The site on this MPN domain-containing protein from a Candidatus Bathyarchaeota archaeon poses a problem of mixed chemistry. Nonpolar side chains from helices and strands lie among acidic and basic ones, so a binder has to cover greasy surface while accommodating the charges around it. The starting design is a minibinder of 63 residues with three helices.

Target sequence: MMPVVIPNNVLEKIRIQLNVPYEQIGLLIGGVSNGQLIISDAISGTYGASRSISVFSPEVLAEIADDIINGRITGRIVGWYHSHLGTGIFMSPIDIETHMRLQQFSNEIVAMIVDTSINQFGIFTYDPRLGCLTQIPEEYIIIV

Starting binder: MRRDFTDDELRRVVAIYREAVAEYRRSHPDSPPNPFDVLYELRENGPPEYSYAVNAFVELLFD

Predicted complex (target, then binder):
């Protein structure tokens, strides 16, 4: 199991971005270093969030690519994050579909589910041996 | 695919992706496309002359 490292300032940026009365979705930026997945930034995935559907803006990949080209972002997409409003830390069927859409482009994709009502989060990875998403144990999540 | 593309080549790749989004919106005006589905369709079913550009886009974002 690869440890996931998240700087406290990135986690705080996510918390601030998710401090709204509706579900939100975004992308995690980072890379792998010394056998650890480093989350170095978080970027909102929508430019007009819908409360009834957690969906990415069609333009989000182009905007991230522009930011990488122009040096405003360092790294690559390593995952995505999504908020729940009191329903708990789990991957819904729609969340699983979203994750698998990203997983097809990289082996190193995590899903971060944040429940803003209980101020908790979890990180999920796809286990190809089990054929499902599994939650990373808390001891593998390193907040620095 | 290696990360040795110029900035101008990468901007052209982004333009190809943007045009694919615009085409999807024209054919499906009531349903915005999922960006990862657009990328998948470009890579699997897009014009062969775009193949290197689409692979560069995927590499820029995920590699």
């Amino acid at each position: 199991m690869m440890p996931v490292v998240i700087p406290n300032n990135v986690l705080e940026k996510i918390r601030i971005q998710l401090n709204v009365p509706y579900e939100q979705i975004g992308l995690l930026i980072g890379g792998v270093s010394n056998g650890q997945l480093i989350i170095s930034d978080a970027i909102s995935g929508t430019y007009g969030a819908s409360r009834s559907i957690s969906v990415f803006s069609p333009e989000v990949l182009a905007e991230i690519a522009d930011d990488i080209i122009n040096g405003r972002i360092t790294g690559r997409i390593v995952g995505w994050y999504h908020s729940h409003l009191g329903t708990g830390i789990f991957m819904s069927p729609i969340d699983i579909e979203t994750h698998m859409r990203l997983q097809q482009f990289s082996n190193e994709i995590v899903a971060m589910i944040v429940d803003t009502s209980i101020n908790q989060f979890g990180i999920f990875t796809y286990d190809p041996r089990l054929g499902c998403l599994t939650q990373i144990p808390e001891e593998y999540i390193i907040i620095v | 695919m290696r990360r040795d593309f110029t900035d101008d080549e990468l901007r052209r790749v982004v333009a190809i992706y943007r045009e694919a989004v615009a085409e999807y919106r024209r054919s499906h005006p009531d349903s915005p496309p999922n960006p990862f589905d657009v990328l998948y369709e470009l890579r699997e079913n897009g014009p062969p002359e775009y193949s290197y550009a689409v692979n560069a886009f995927v590499e820029l974002l995920f590699d």

Every structure and binding outcome here is a prediction from a modelled interface, not a measurement. Each mutant is made from, and compared with, the best design so far, called the parent.

## Mutant 1: R25F+D37G

Both substitutions remove a salt bridge: binder R25, in helix 1, pairs with target E59, and binder D37, in helix 2, with target R101. Predicted affinity increases, and this mutant becomes the parent. F25 finds no steady partner and G37 only grazes R101, while binder F57 gains target A62. The contacts do not explain the gain, though the two ion pairs appear dispensable.

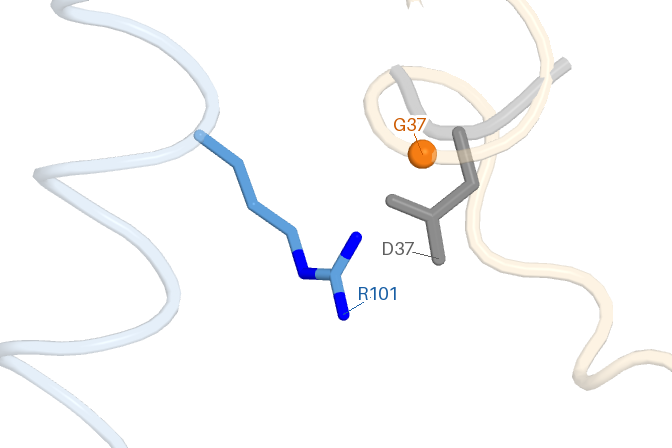
Binder D37G beside target R101, with the old side chain gray, the new one orange and target residues blue. In every panel, a dashed line is a polar contact in that particular model; only those that persist from model to model count as bonds in the text.

## Mutant 2: Y17W+L61Y

Binder Y17 rests on target A62. Binder L61, in helix 3, lies against target L61, I64, A65 and I77, and shares a backbone hydrogen bond with I77. With both enlarged, the parent is predicted to be much the better binder, and it stays. The mutant has no reliable modelled placement, so crowding at either position is only a guess.

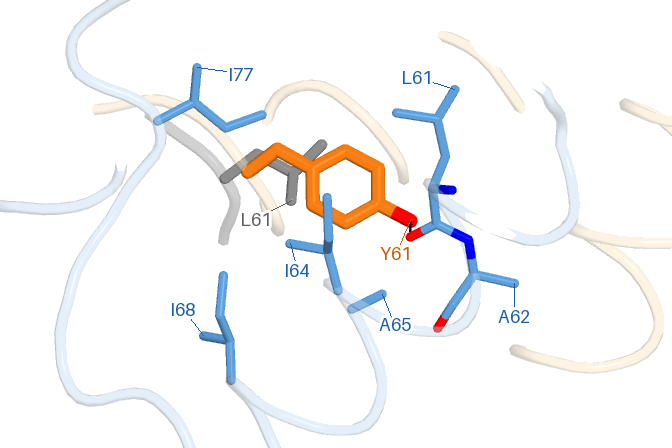
Binder L61Y among target L61, A62, I64, A65, I68 and I77.

## Mutant 3: V14I+R18Y

Binder V14 and R18 both touch target A62 from helix 1, and R18 forms salt bridges with target E63 and D66. The prediction flags a large loss of affinity, and the parent is kept. I14 still meets A62 and Y18 lies on E59 and A62, but the salt bridges are gone, as is the hydrogen bond from binder R11 to target N70. The added bulk may displace the helix.

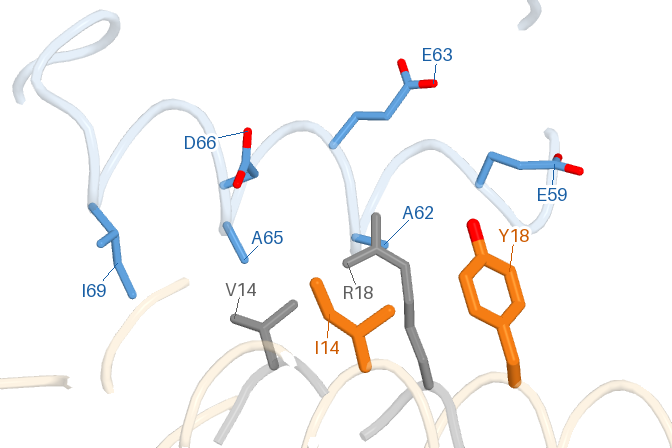
Binder R18Y and V14I facing target E59, A62, E63, A65, D66 and I69.

## Mutant 4: V14K+L39K

Lysine replaces binder V14, which touches target A62, and binder L39, which touches target L61 and F105. Here predicted binding falls sharply, so neither substitution is kept. No dependable complex emerges. A plausible cause is the cost of stripping water from charged amines against nonpolar surface.

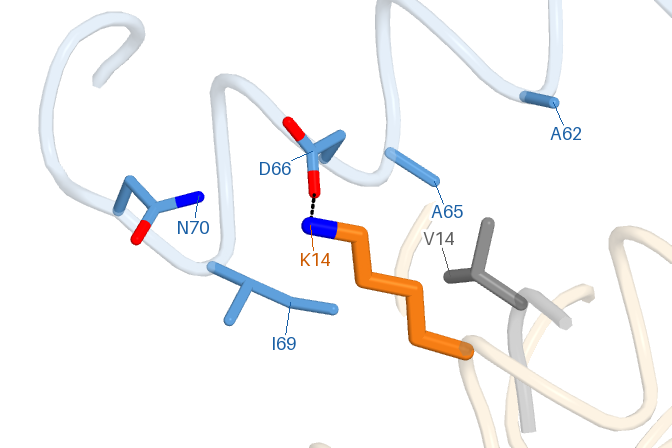
Binder V14K near target A62, A65, D66, I69 and N70.

## Mutant 5: N34S+P35G

Binder N34, in a loop, only skims target R101, while P35, at the start of helix 2, lies against target F56, S57, P58 and L61. The modelled grip tightens, and this mutant becomes the parent. S34 meets target S54, and G35 forms a backbone hydrogen bond with target F56. Binder Y17 and V21 also gain contact with target P58. Glycine has the amide hydrogen that proline lacks and no side chain to obstruct a close approach, which may explain the gain, although S34 could contribute.

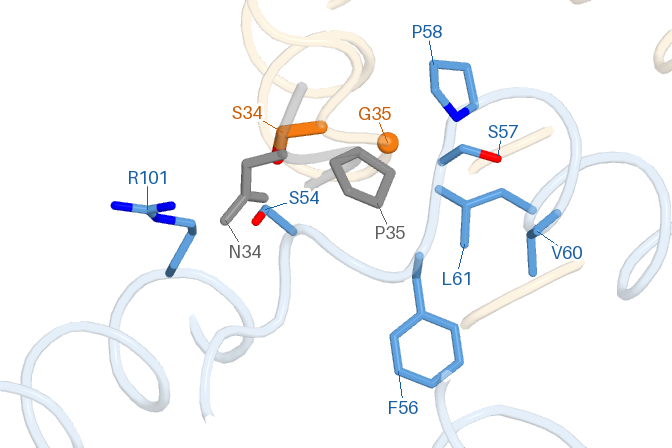
Binder P35G and N34S with target S54, F56, S57, P58, V60, L61 and R101.

## Mutant 6: Y17F+L61N

Binder Y17 now touches target P58 and A62 and hydrogen-bonds to the P58 backbone, while binder L61 lies against target I64, A65 and I77. Predicted affinity decreases greatly, and the parent stands. The model cannot place the mutant with confidence. Losing the tyrosine hydroxyl could matter, as could putting a polar amide on a hydrophobic patch.

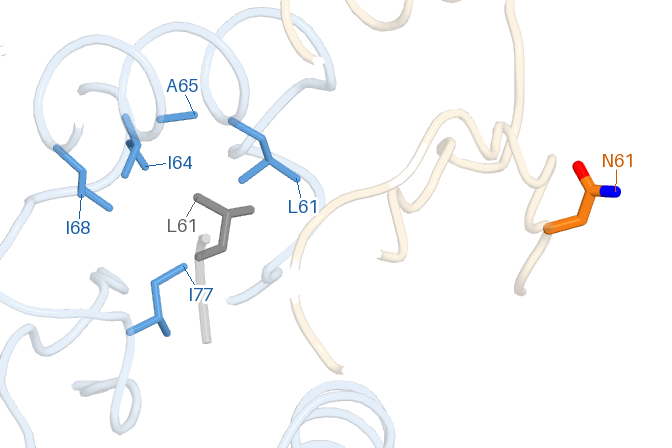
Binder L61N, laid onto the parent's pose, with target L61, I64, A65, I68 and I77.

## Mutant 7: F57Y+F62Y

Two rings in helix 3 gain hydroxyls: binder F57, on target L61, A62 and A65, and binder F62, on target I77, L102, F105, S106 and I109. The parent is expected to outperform this mutant by a wide margin and is retained. Y57 keeps only A65, and Y62 loses L102 while adding a backbone hydrogen bond to target R76. These largely nonpolar surroundings probably offer a hydroxyl too little in return for the water it gives up.

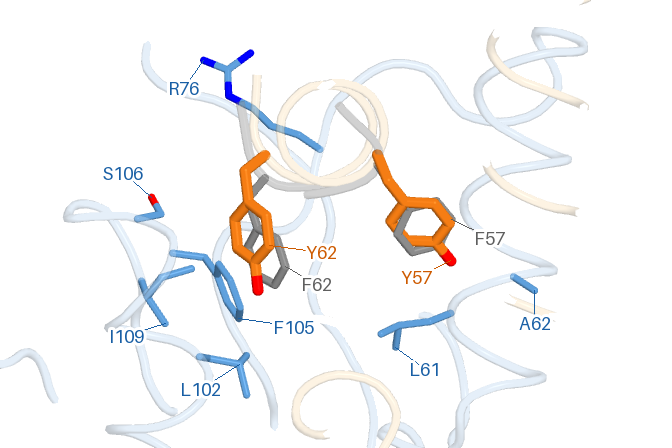
Binder F62Y and F57Y with target L61, A62, R76, L102, F105, S106 and I109.

## Mutant 8: F36E+F62L

Binder F36 reaches from helix 2 into a pocket of target L27, I53, F56, L61, I77, L102 and F105, and binder F62 shares its I77, L102 and F105 side. A severe loss of affinity is predicted, leaving the parent in place. E36 touches only target F56 and R101. L62 gains hydrogen bonds to target R76 and S106 but gives up L102 and I109. A carboxylate and a smaller hydrocarbon likely leave this surface poorly filled.

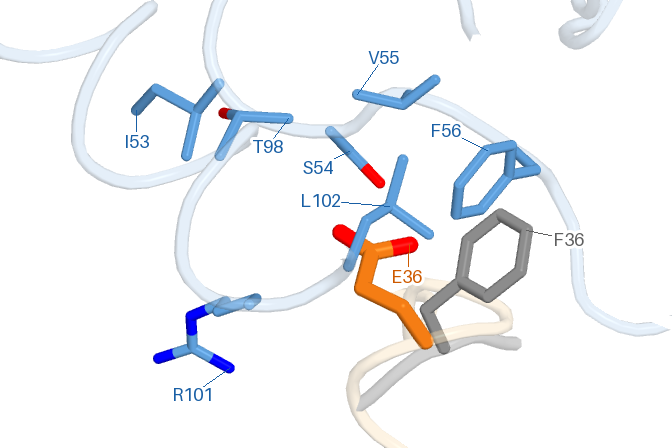
Binder F36E with target I53, S54, V55, F56, T98, R101 and L102.

## Mutant 9: R2Y+F36L

Binder R2, in a loop, sits close to the like charge of target R76, and F36 occupies the hydrophobic pocket. Here computed binding drops, and the parent remains. Y2 makes no lasting contact. L36 retains target F56, L102 and F105 and touches R101, but misses L27, I53, L61 and I77. Any relief from charge repulsion seems outweighed by the shorter reach of leucine.

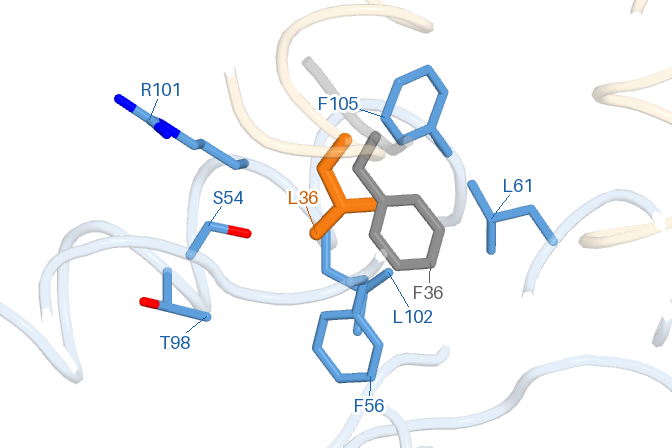
Binder F36L with target S54, F56, L61, T98, R101, L102 and F105.

## Mutant 10: V14I+F62N

Binder V14 touches target A62, and binder F62 covers the patch from target I77 to I109. The predicted grip loosens greatly, and the mutant is set aside. I14 shifts to target A65, D66 and I69, and binder R18 loses its salt bridges. N62 hydrogen-bonds to target R76, F105 and S106 but abandons the ring's nonpolar contacts. The polar bonds seem a poor exchange, though V14I, also present in mutant 3, may share the cost.

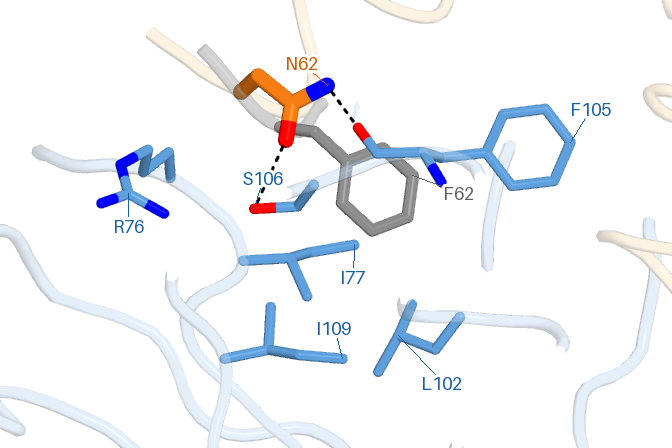
Binder F62N with target R76, I77, L102, F105, S106 and I109.

## Mutant 11: F36I+D63W

Binder F36 fills the pocket, whereas the terminal D63 just brushes target R76. Predicted affinity decreases relative to the parent, which is kept. W63 adds a hydrogen bond to the backbone of target F105, but I36, like leucine, loses target L27, I53, L61 and I77. The resemblance suggests that hydrophobicity alone is insufficient without the shape of the ring.

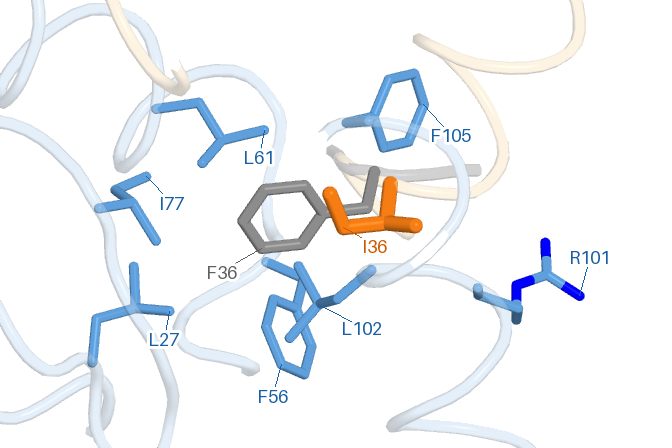
Binder F36I with target L27, F56, L61, I77, R101, L102 and F105.

## Mutant 12: P33L+L60D

Binder P33 lightly touches target S54, F56, S57 and P58 from a loop, and binder L60, in helix 3, lies on target A65, I68 and I69. The parent is predicted to remain the better binder and carries on. L33 has no stable contact, and D60 keeps A65 and I68 but loses I69. A short, charged side chain is probably ill suited to this aliphatic surface.

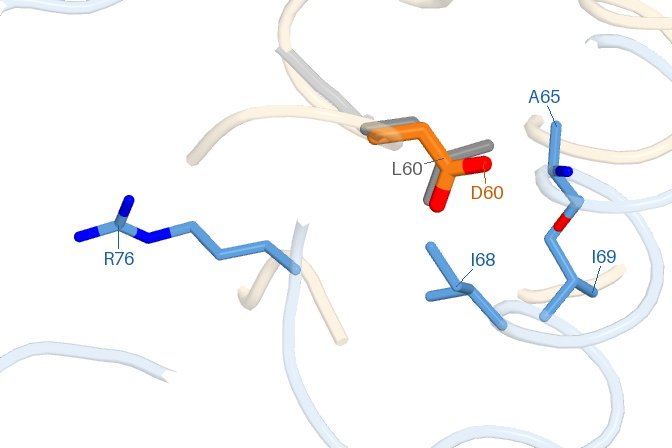
Binder L60D with target A65, I68, I69 and R76.

## Mutant 13: G35P+V58I

Binder G35, whose backbone bonds to target F56, reverts to proline, and binder V58, on target F105, gains a carbon. The prediction signals a large loss of affinity, so the parent is unchanged. I58 still touches F105. P35 recovers its earlier contacts but loses the hydrogen bond, and binder Y17 and V21 part from target P58. This mirrors mutant 5 and points toward position 35, although V58I is not tested alone.

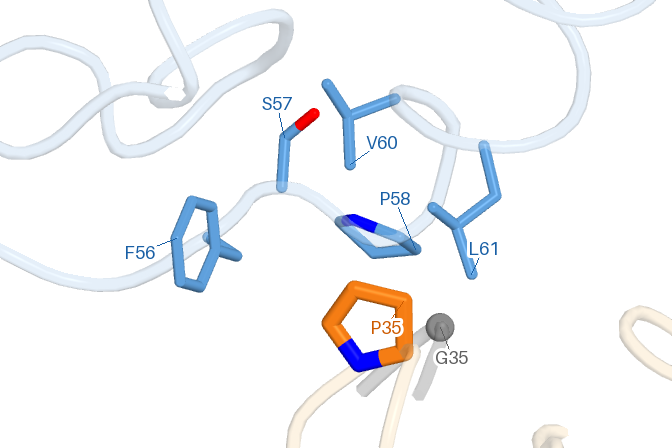
Binder G35P with target F56, S57, P58, V60 and L61.

## Mutant 14: F36Y+F57Y

Tyrosine replaces binder F36, in the pocket, and binder F57, on target L61, A62 and A65. Here modelled binding falls steeply, and neither substitution survives. Y36 keeps only target F56, L61 and L102. Y57 hydrogen-bonds to the backbone of target L61 and A62, while binder Y17 loses target P58. The pocket may have no room for a hydroxyl, but F57Y also accompanies the large predicted loss in mutant 7.

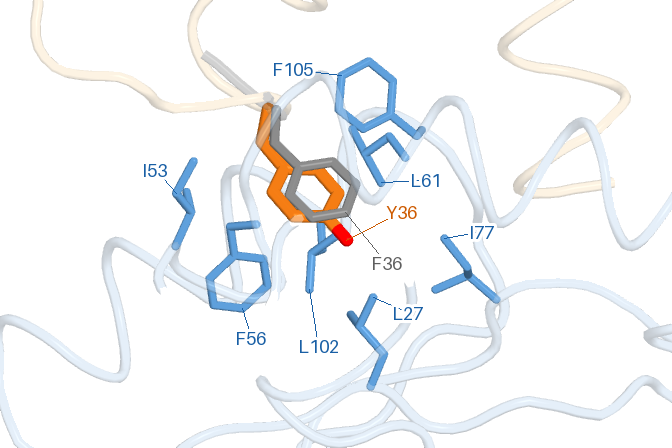
Binder F36Y with target L27, I53, F56, L61, I77, L102 and F105.

## Mutant 15: G35A+L60I

Binder G35 bonds to the backbone of target F56, and binder L60 rests on target A65, I68 and I69. The computed grip loosens, and the parent is retained. I60 keeps the same partners, and A35 preserves the hydrogen bond while touching target F56, S57, P58 and L61. Binder D7 and R11 lose target I69, and S34 loses target S54. Even a methyl group may hinder the close approach, or the branching of isoleucine may suit helix 3 less well.

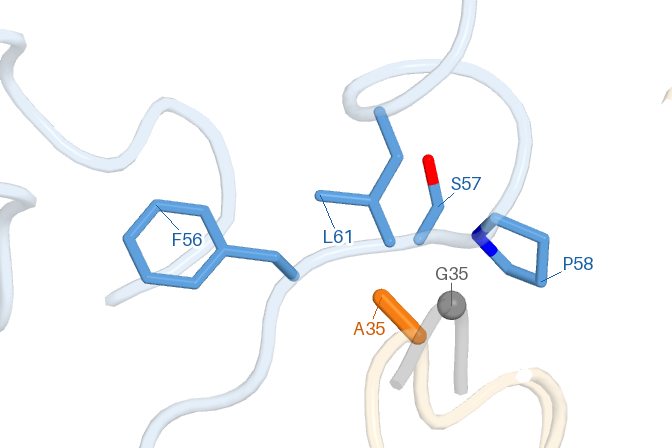
Binder G35A with target F56, S57, P58 and L61.

## Mutant 16: R18L+P33N

Binder R18 touches target A62 and forms salt bridges with target E59 and D66, while binder P33 skims the surface near target P58. Predicted affinity roughly matches that of the parent, which stays. L18 keeps A62 without the salt bridges, and N33 remains peripheral. Unless the substitutions offset each other, these ion pairs contribute little, so their loss alone is unlikely to explain mutant 3.

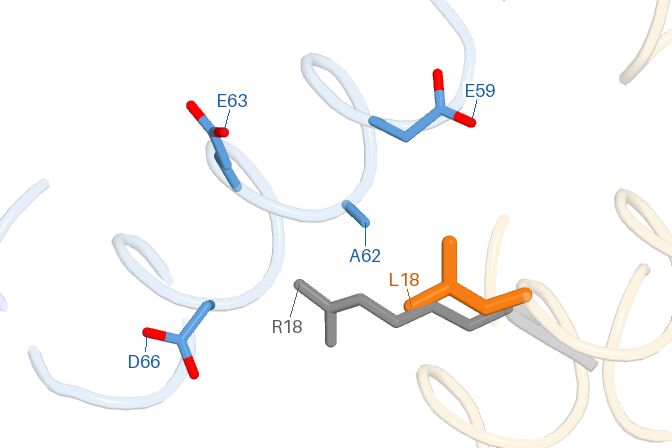
Binder R18L with target E59, A62, E63 and D66.

## What the target asks of a binder

The best design is mutant 5, carrying R25F+N34S+P35G+D37G. It is predicted to bind far better than the starting design, with a confidently modelled interface.

Final binder: MRRDFTDDELRRVVAIYREAVAEYFRSHPDSPPSGFGVLYELRENGPPEYSYAVNAFVELLFD

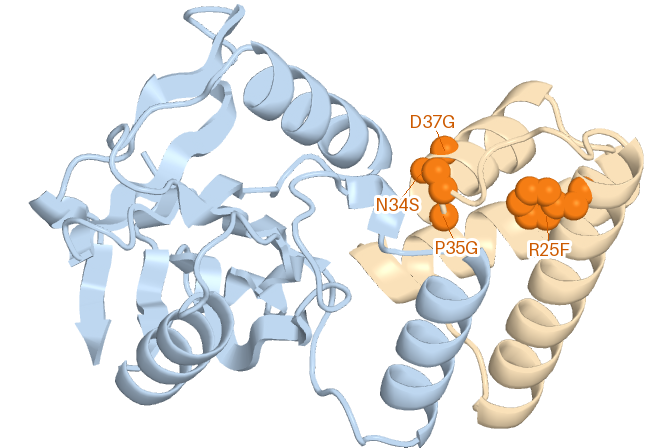
The final complex, with the target pale blue, the binder pale orange and the side chains that differ from the start as orange spheres.

Because substitutions come in pairs, preferences at single positions are inferences. The predictions favor a hydrophobic core with phenylalanine at binder position 36, reaching target L27, I53 and I77, and at position 62, covering target L102, F105 and I109. Around these they favor binder F57, L39, L60 and L61 on the target's nonpolar helix and strand surfaces. Glycine is preferred at binder position 35, where it allows close backbone pairing with target F56. In helix 1, the favored design keeps a compact V14 against target A62 and a Y17 that hydrogen-bonds to the backbone of target P58.

Salt bridges from binder positions 18, 25 and 37 appear optional. The predictions argue against proline at position 35, against smaller or hydroxylated replacements for the core phenylalanines, and against charged or polar groups on the hydrophobic face, even when they bring new hydrogen bonds.